# A minibinder against acyl carrier protein

The starting design is a 71-residue minibinder that lays two helices against acyl carrier protein from Pseudomonadota.

Target sequence: MSESTLETIREIMIDVFDLDDDFELTADTSADDIDEWDSLSHIRLVVAVERQFGIKFKNSEIEGLKNVGELVSVIDGKLG

Starting binder: PSEAEARRQRRLREYLKRAFGEGLRQAQRRYAETGDPEMEPAIALFKQVLRGLDEAEPEAEAEAARLGYPN

A model of the two together, with the target as the first chain:
Amino acid sequence: MSESTLETIREIMIDVFDLDDDFELTADTSADDIDEWDSLSHIRLVVAVERQFGIKFKNSEIEGLKNVGELVSVIDGKLG
Amino acid sequence: PSEAEARRQRRLREYLKRAFGEGLRQAQRRYAETGDPEMEPAIALFKQVLRGLDEAEPEAEAEAARLGYPN
């Protein structure tokens, strides 16, 4: 798991979810922890991540994403 | 798949269709109201995911019917 990937995701999530700059993001962070994480912001997050990393998510990955750690794992797998 | 697993998959698919359907309508509304260009790729992705969910439902129903599963 790349620390650079996690920090980049943190910056994206702060922007998409309008979070405080000092928001504590961990691998276990999920939609239950973030009130602003709804279906629209979820898709906005995916679009921003795809653009940032130059990758594409499968539908199953978009549907099954449950926390930040899983998101990082999928990204790292696609970057190889 | 087991009868119980088939029911859980149908419920999950129905939930996802509702959640992403609502998100698509929100994105379309925001685009119509503000012209926000960031909504264009979001709308496209919502439609992609919803299309996939719609295609999966007939296959699951056909399989359940063949196996005699109740709805």

From binder helix 2, L45, F46 and V49 cover a largely hydrophobic target patch around I43, V46, V47 and I62, while Q48 hydrogen-bonds to target N59. From helix 1, L16 rests against target E63, F20 meets target H42 and I43, and A19 makes a backbone hydrogen bond with target S39.

All structures and binding outcomes here are computed, not measured. Each mutant carries substitutions in the binder and is compared with its parent, the best design so far.

## The hydrophobic patch

The binder bearing F20W+L45D is predicted to stick far worse than the parent. No reliable bound arrangement emerges. Aspartate would bury a charge where leucine covered target I43, V46, V47 and I62, a plausible cause, though the larger tryptophan may contribute.

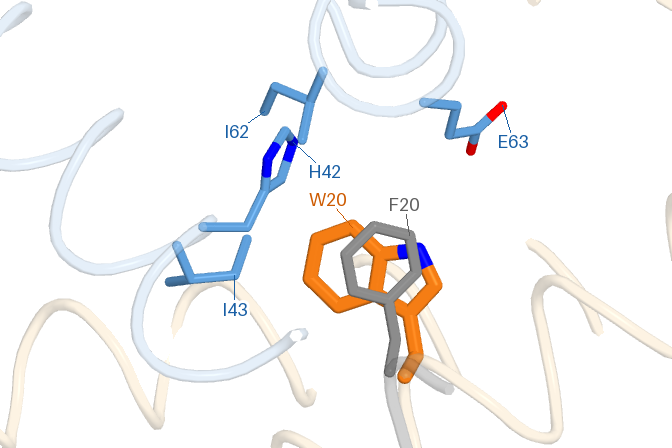
F20W overlaid on the parent's pose near target H42, I43, I62 and E63, with the old side chain gray, the new one orange and target residues blue. The close-ups each come from a single predicted structure, whose polar contacts are dashed; a bond that most other predictions lack is treated as absent in the text.

With L16N+V49L+L53G, predicted binding appears diminished. L49 reaches target I43 and N59, but N16 only grazes target E63, which leucine lay against. Glycine at 53 may also loosen the helix.

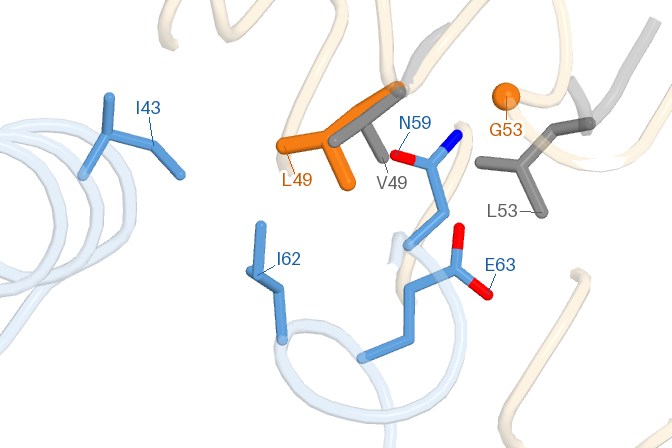
V49L and L53G with target I43, N59, I62 and E63.

A19S+A42V+V49L is classed as affinity-enhancing in the prediction and becomes the parent. Valine fills space that alanine hardly occupied, against target I43, R44 and V47. L49 again reaches target I43, and S19 keeps the backbone bond to target S39. Better hydrophobic coverage probably helps, although no substitution is isolated. The previous loss now seems more attributable to L16N or L53G.

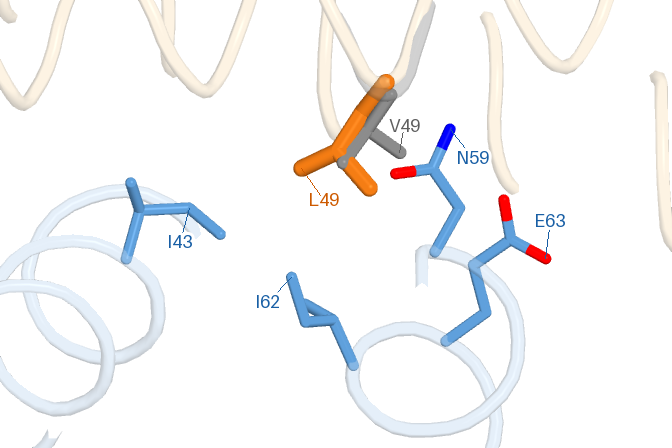
V49L with target I43, N59, I62 and E63.

## The polar rim

For L12R+P41D, the computed binding call is essentially unchanged, so the parent stays. R12 gains a hydrogen bond to the backbone of target E63, and D41 trades contact with target V47 for a salt bridge to target R51. Gains and losses may cancel.

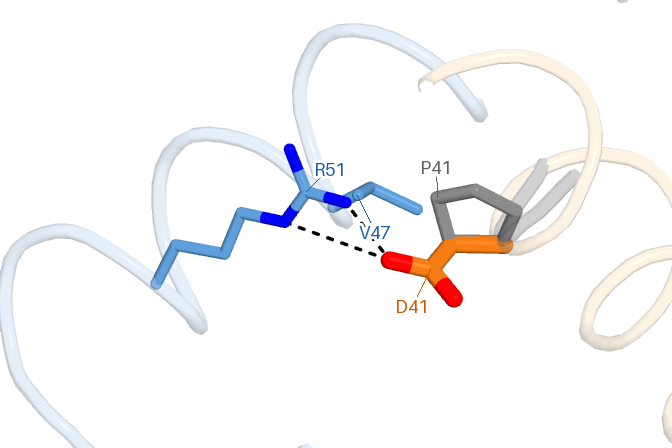
P41D with target V47 and R51.

S19A+A27I+Q48L makes the modelled binder stick far less tightly. Its placement becomes uncertain. Leucine cannot reproduce the side-chain hydrogen bond from Q48 to target N59, and isoleucine adds bulk near target L40; either could matter.

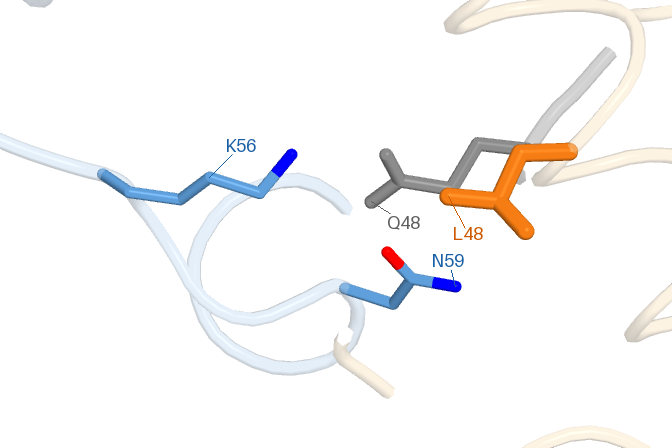
Q48L overlaid on the parent's pose near target K56 and N59.

Predicted binding improves after L12R+P58A, and this mutant becomes the parent. The long arginine again reaches the backbone of target E63, where leucine had no lasting contact. Elsewhere, binder G23 gains a backbone bond to target S39, and binder E38 pairs with target R51. A58 has no steady contact, so any contribution is probably indirect, perhaps through a more regular helix.

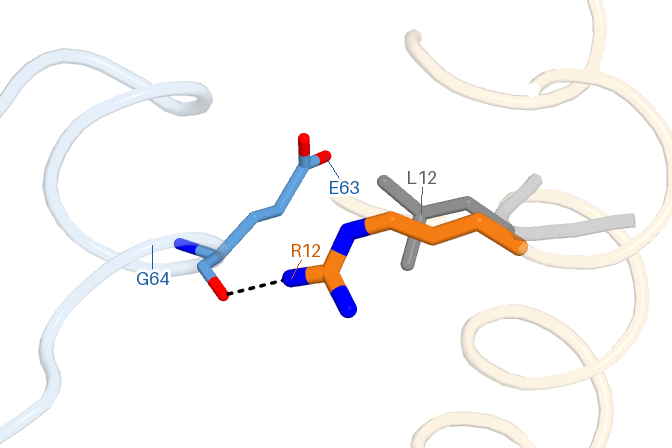
L12R with target E63 and G64.

## Helix 2 across the patch

The binder bearing L16Y+F46N+L49A is expected to stick far worse than the parent. The model finds no dependable pose. F46 covered target S39, L40 and I43, and L49 covered I43, N59 and I62, so smaller replacements likely strip much of the nonpolar core. The tyrosine's role is unclear.

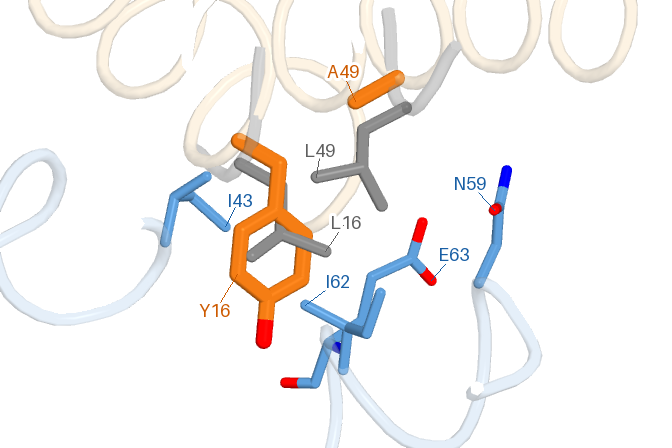
L16Y and L49A overlaid on the parent's pose near target I43, N59, I62 and E63.

With R30F+Q48H, predicted binding appears about the same, and the parent stays. Phenylalanine removes a positive charge near target R44 but finds no steady contact. Histidine retains hydrogen bonding to target N59, though the backbone bond there disappears, as does binder E38's salt bridge.

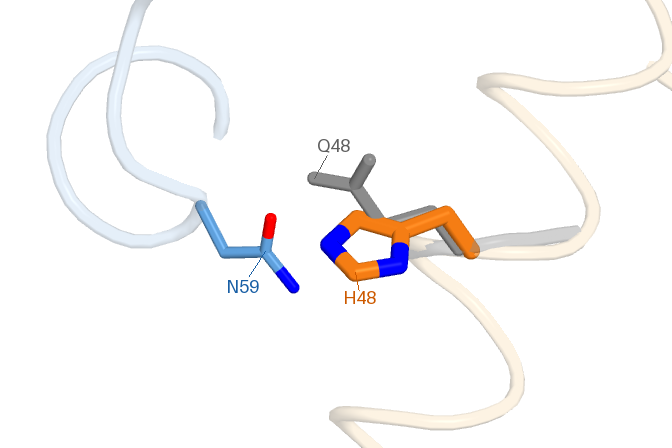
Q48H with target N59.

L16W+L45P+L49F is classed as strongly affinity-reducing in the prediction. Proline contacts only target V47, abandoning I43, V46 and I62, and probably distorts helix 2. F49 also loses target I62. W16 still lies against target E63, but the hydrogen bonds from binder R12 and G23 vanish.

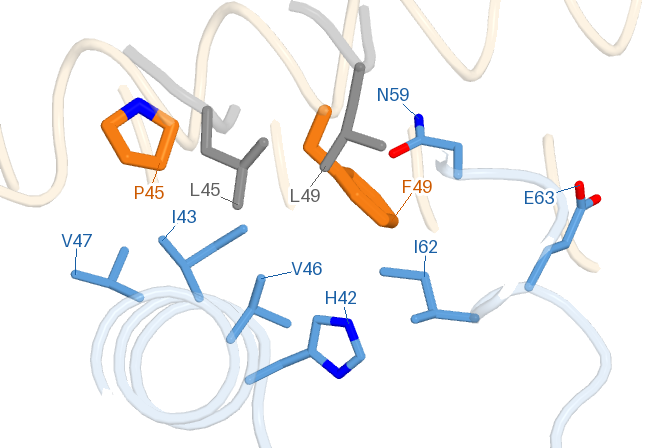
L49F and L45P with target H42, I43, V46, V47, N59, I62 and E63.

For Q26V+L49R, the computed call is greatly weakened binding. No trustworthy complex forms in the model. Q26 only brushed target D38 and L40, so the likelier cause is arginine's charge where leucine met target I43 and I62.

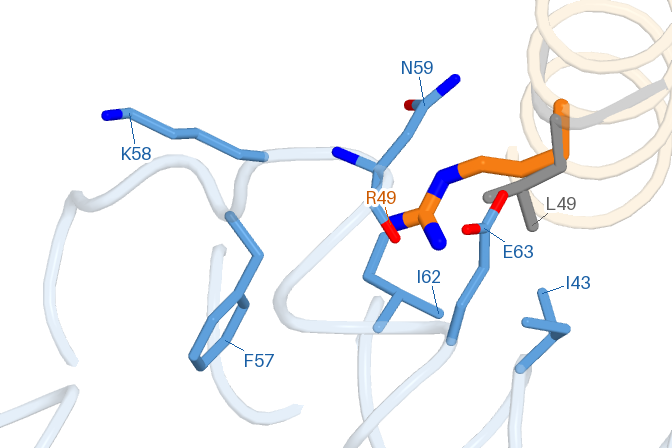
L49R overlaid on the parent's pose near target I43, F57, K58, N59, I62 and E63.

## Around target S39, L40 and I43

L16G+F46Y makes the modelled binder stick far less tightly. Glycine gives up target E63, while tyrosine keeps target I43 but loses S39 and L40. Hydrogen bonds from binder R12, S19 and G23 also go, suggesting that helix 1 shifts, whether from glycine's flexibility or the added hydroxyl.

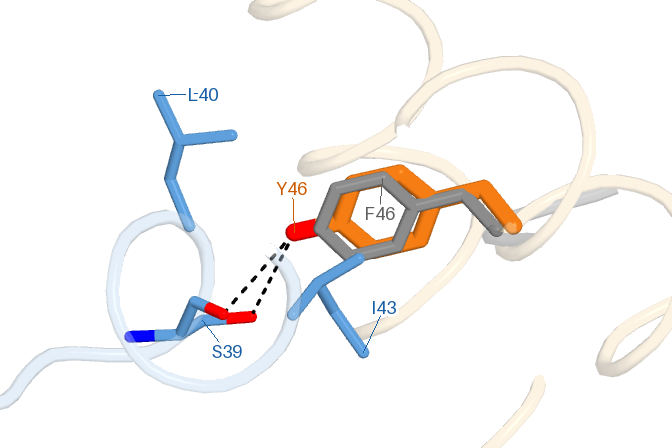
F46Y with target S39, L40 and I43.

Predicted binding deteriorates sharply after S19A+A27L. The binder has no convincing placement. Alanine at 19 supported the bond to target S39 in the starting design, so crowding by leucine near target L40 is the stronger suspect, echoing A27I.

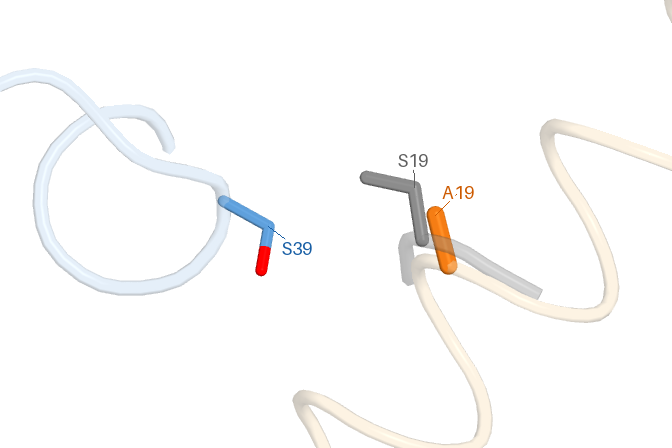
S19A overlaid on the parent's pose near target S39.

The binder bearing V42I+L53D is predicted to stick far worse than the parent. Isoleucine meets the same target residues as valine, and D53 only skims target N59. Binder G23 and M39 lose their contacts with target S39 and R44, respectively, but these changes do not readily explain so large a drop.

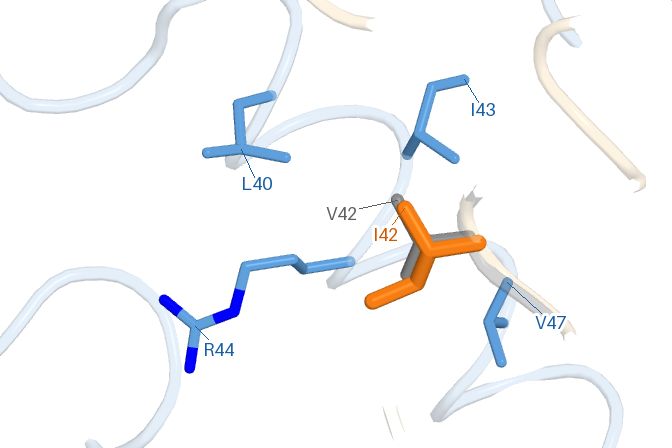
V42I with target L40, I43, R44 and V47.

With R12I+E22P+F46I, predicted binding appears diminished. I12 cannot make arginine's bond to target E63, and I46 reaches target I43 but no longer S39 or L40. Proline may disturb helix 1 beside G23, which loses its bond to target S39.

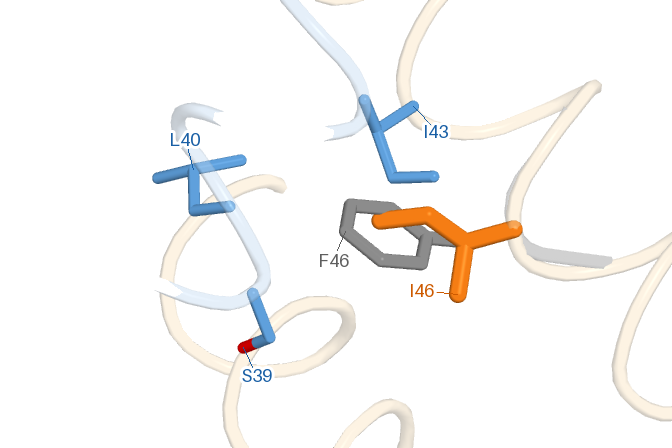
F46I with target S39, L40 and I43.

## From target V47 to N59

L16I+E22D+L45F is classed as strongly affinity-reducing in the prediction. I16 retains target E63, and D22 loses only a glancing contact with target S39. F45 extends to target V47 and E50, yet binder P41 loses target V47, V42 loses target I43, and Q48 loses its backbone bond to target N59. The ring may prop its neighbours away.

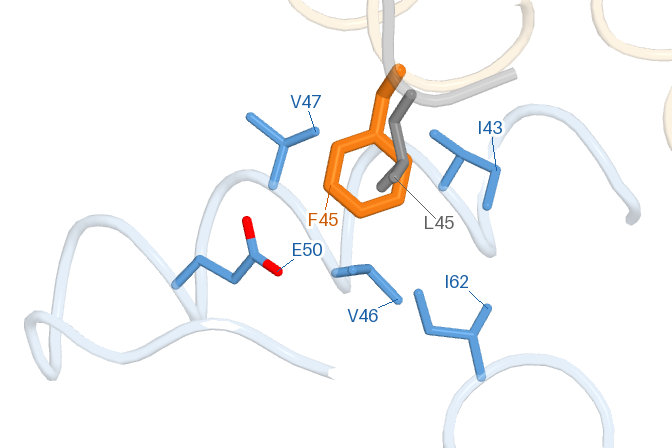
L45F with target I43, V46, V47, E50 and I62.

For S19A+Q48R, the computed call is roughly unchanged, and the parent stays. Arginine preserves bonding to target N59 and adds a bond to the backbone of target F57, but approaches the similarly charged target K56. A19 keeps its bond to target S39, although binder G23 loses its own. This tolerance of S19A further implicates position 27 in the earlier losses.

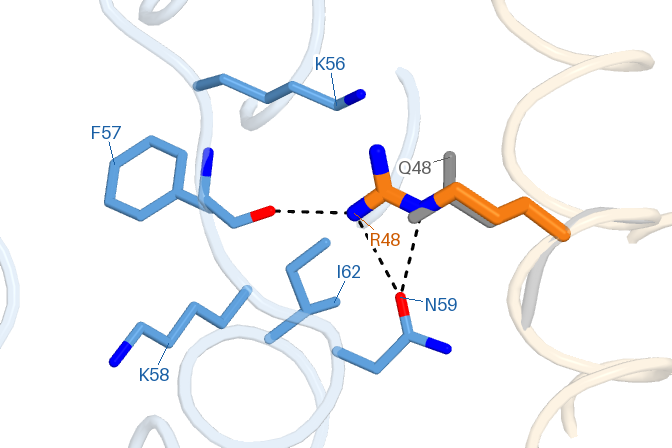
Q48R with target K56, F57, K58, N59 and I62.

## The resulting interface

The best design carries L12R+A19S+A42V+V49L+P58A. It is predicted to bind far better than the start, with a confidently modelled interface.

Final binder: PSEAEARRQRRRREYLKRSFGEGLRQAQRRYAETGDPEMEPVIALFKQLLRGLDEAEAEAEAEAARLGYPN

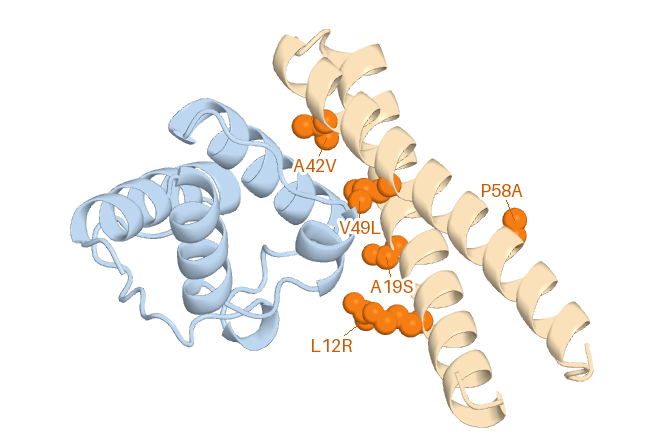
The whole final complex, with the target pale blue, the binder pale orange and side chains that differ from the start as orange spheres.

The predictions favor a closely fitted hydrophobic face on binder helix 2: valine at 42, leucines at 45 and 49, and phenylalanine at 46, together surrounding target I43 and reaching L40, V46, V47 and I62. Binder L16 is best kept against target E63.

At the rim, they favor hydrogen bonding: arginine at binder 12 for the backbone of target E63, small residues at 19 and 23 beside target S39, and glutamine, histidine or arginine at 48 for target N59.

They disfavor charge at binder 45 or 49, extra bulk at 27 or 45, proline or glycine replacing helical contact residues, and replacing L53. Because every mutant combines substitutions, these individual preferences remain inferences.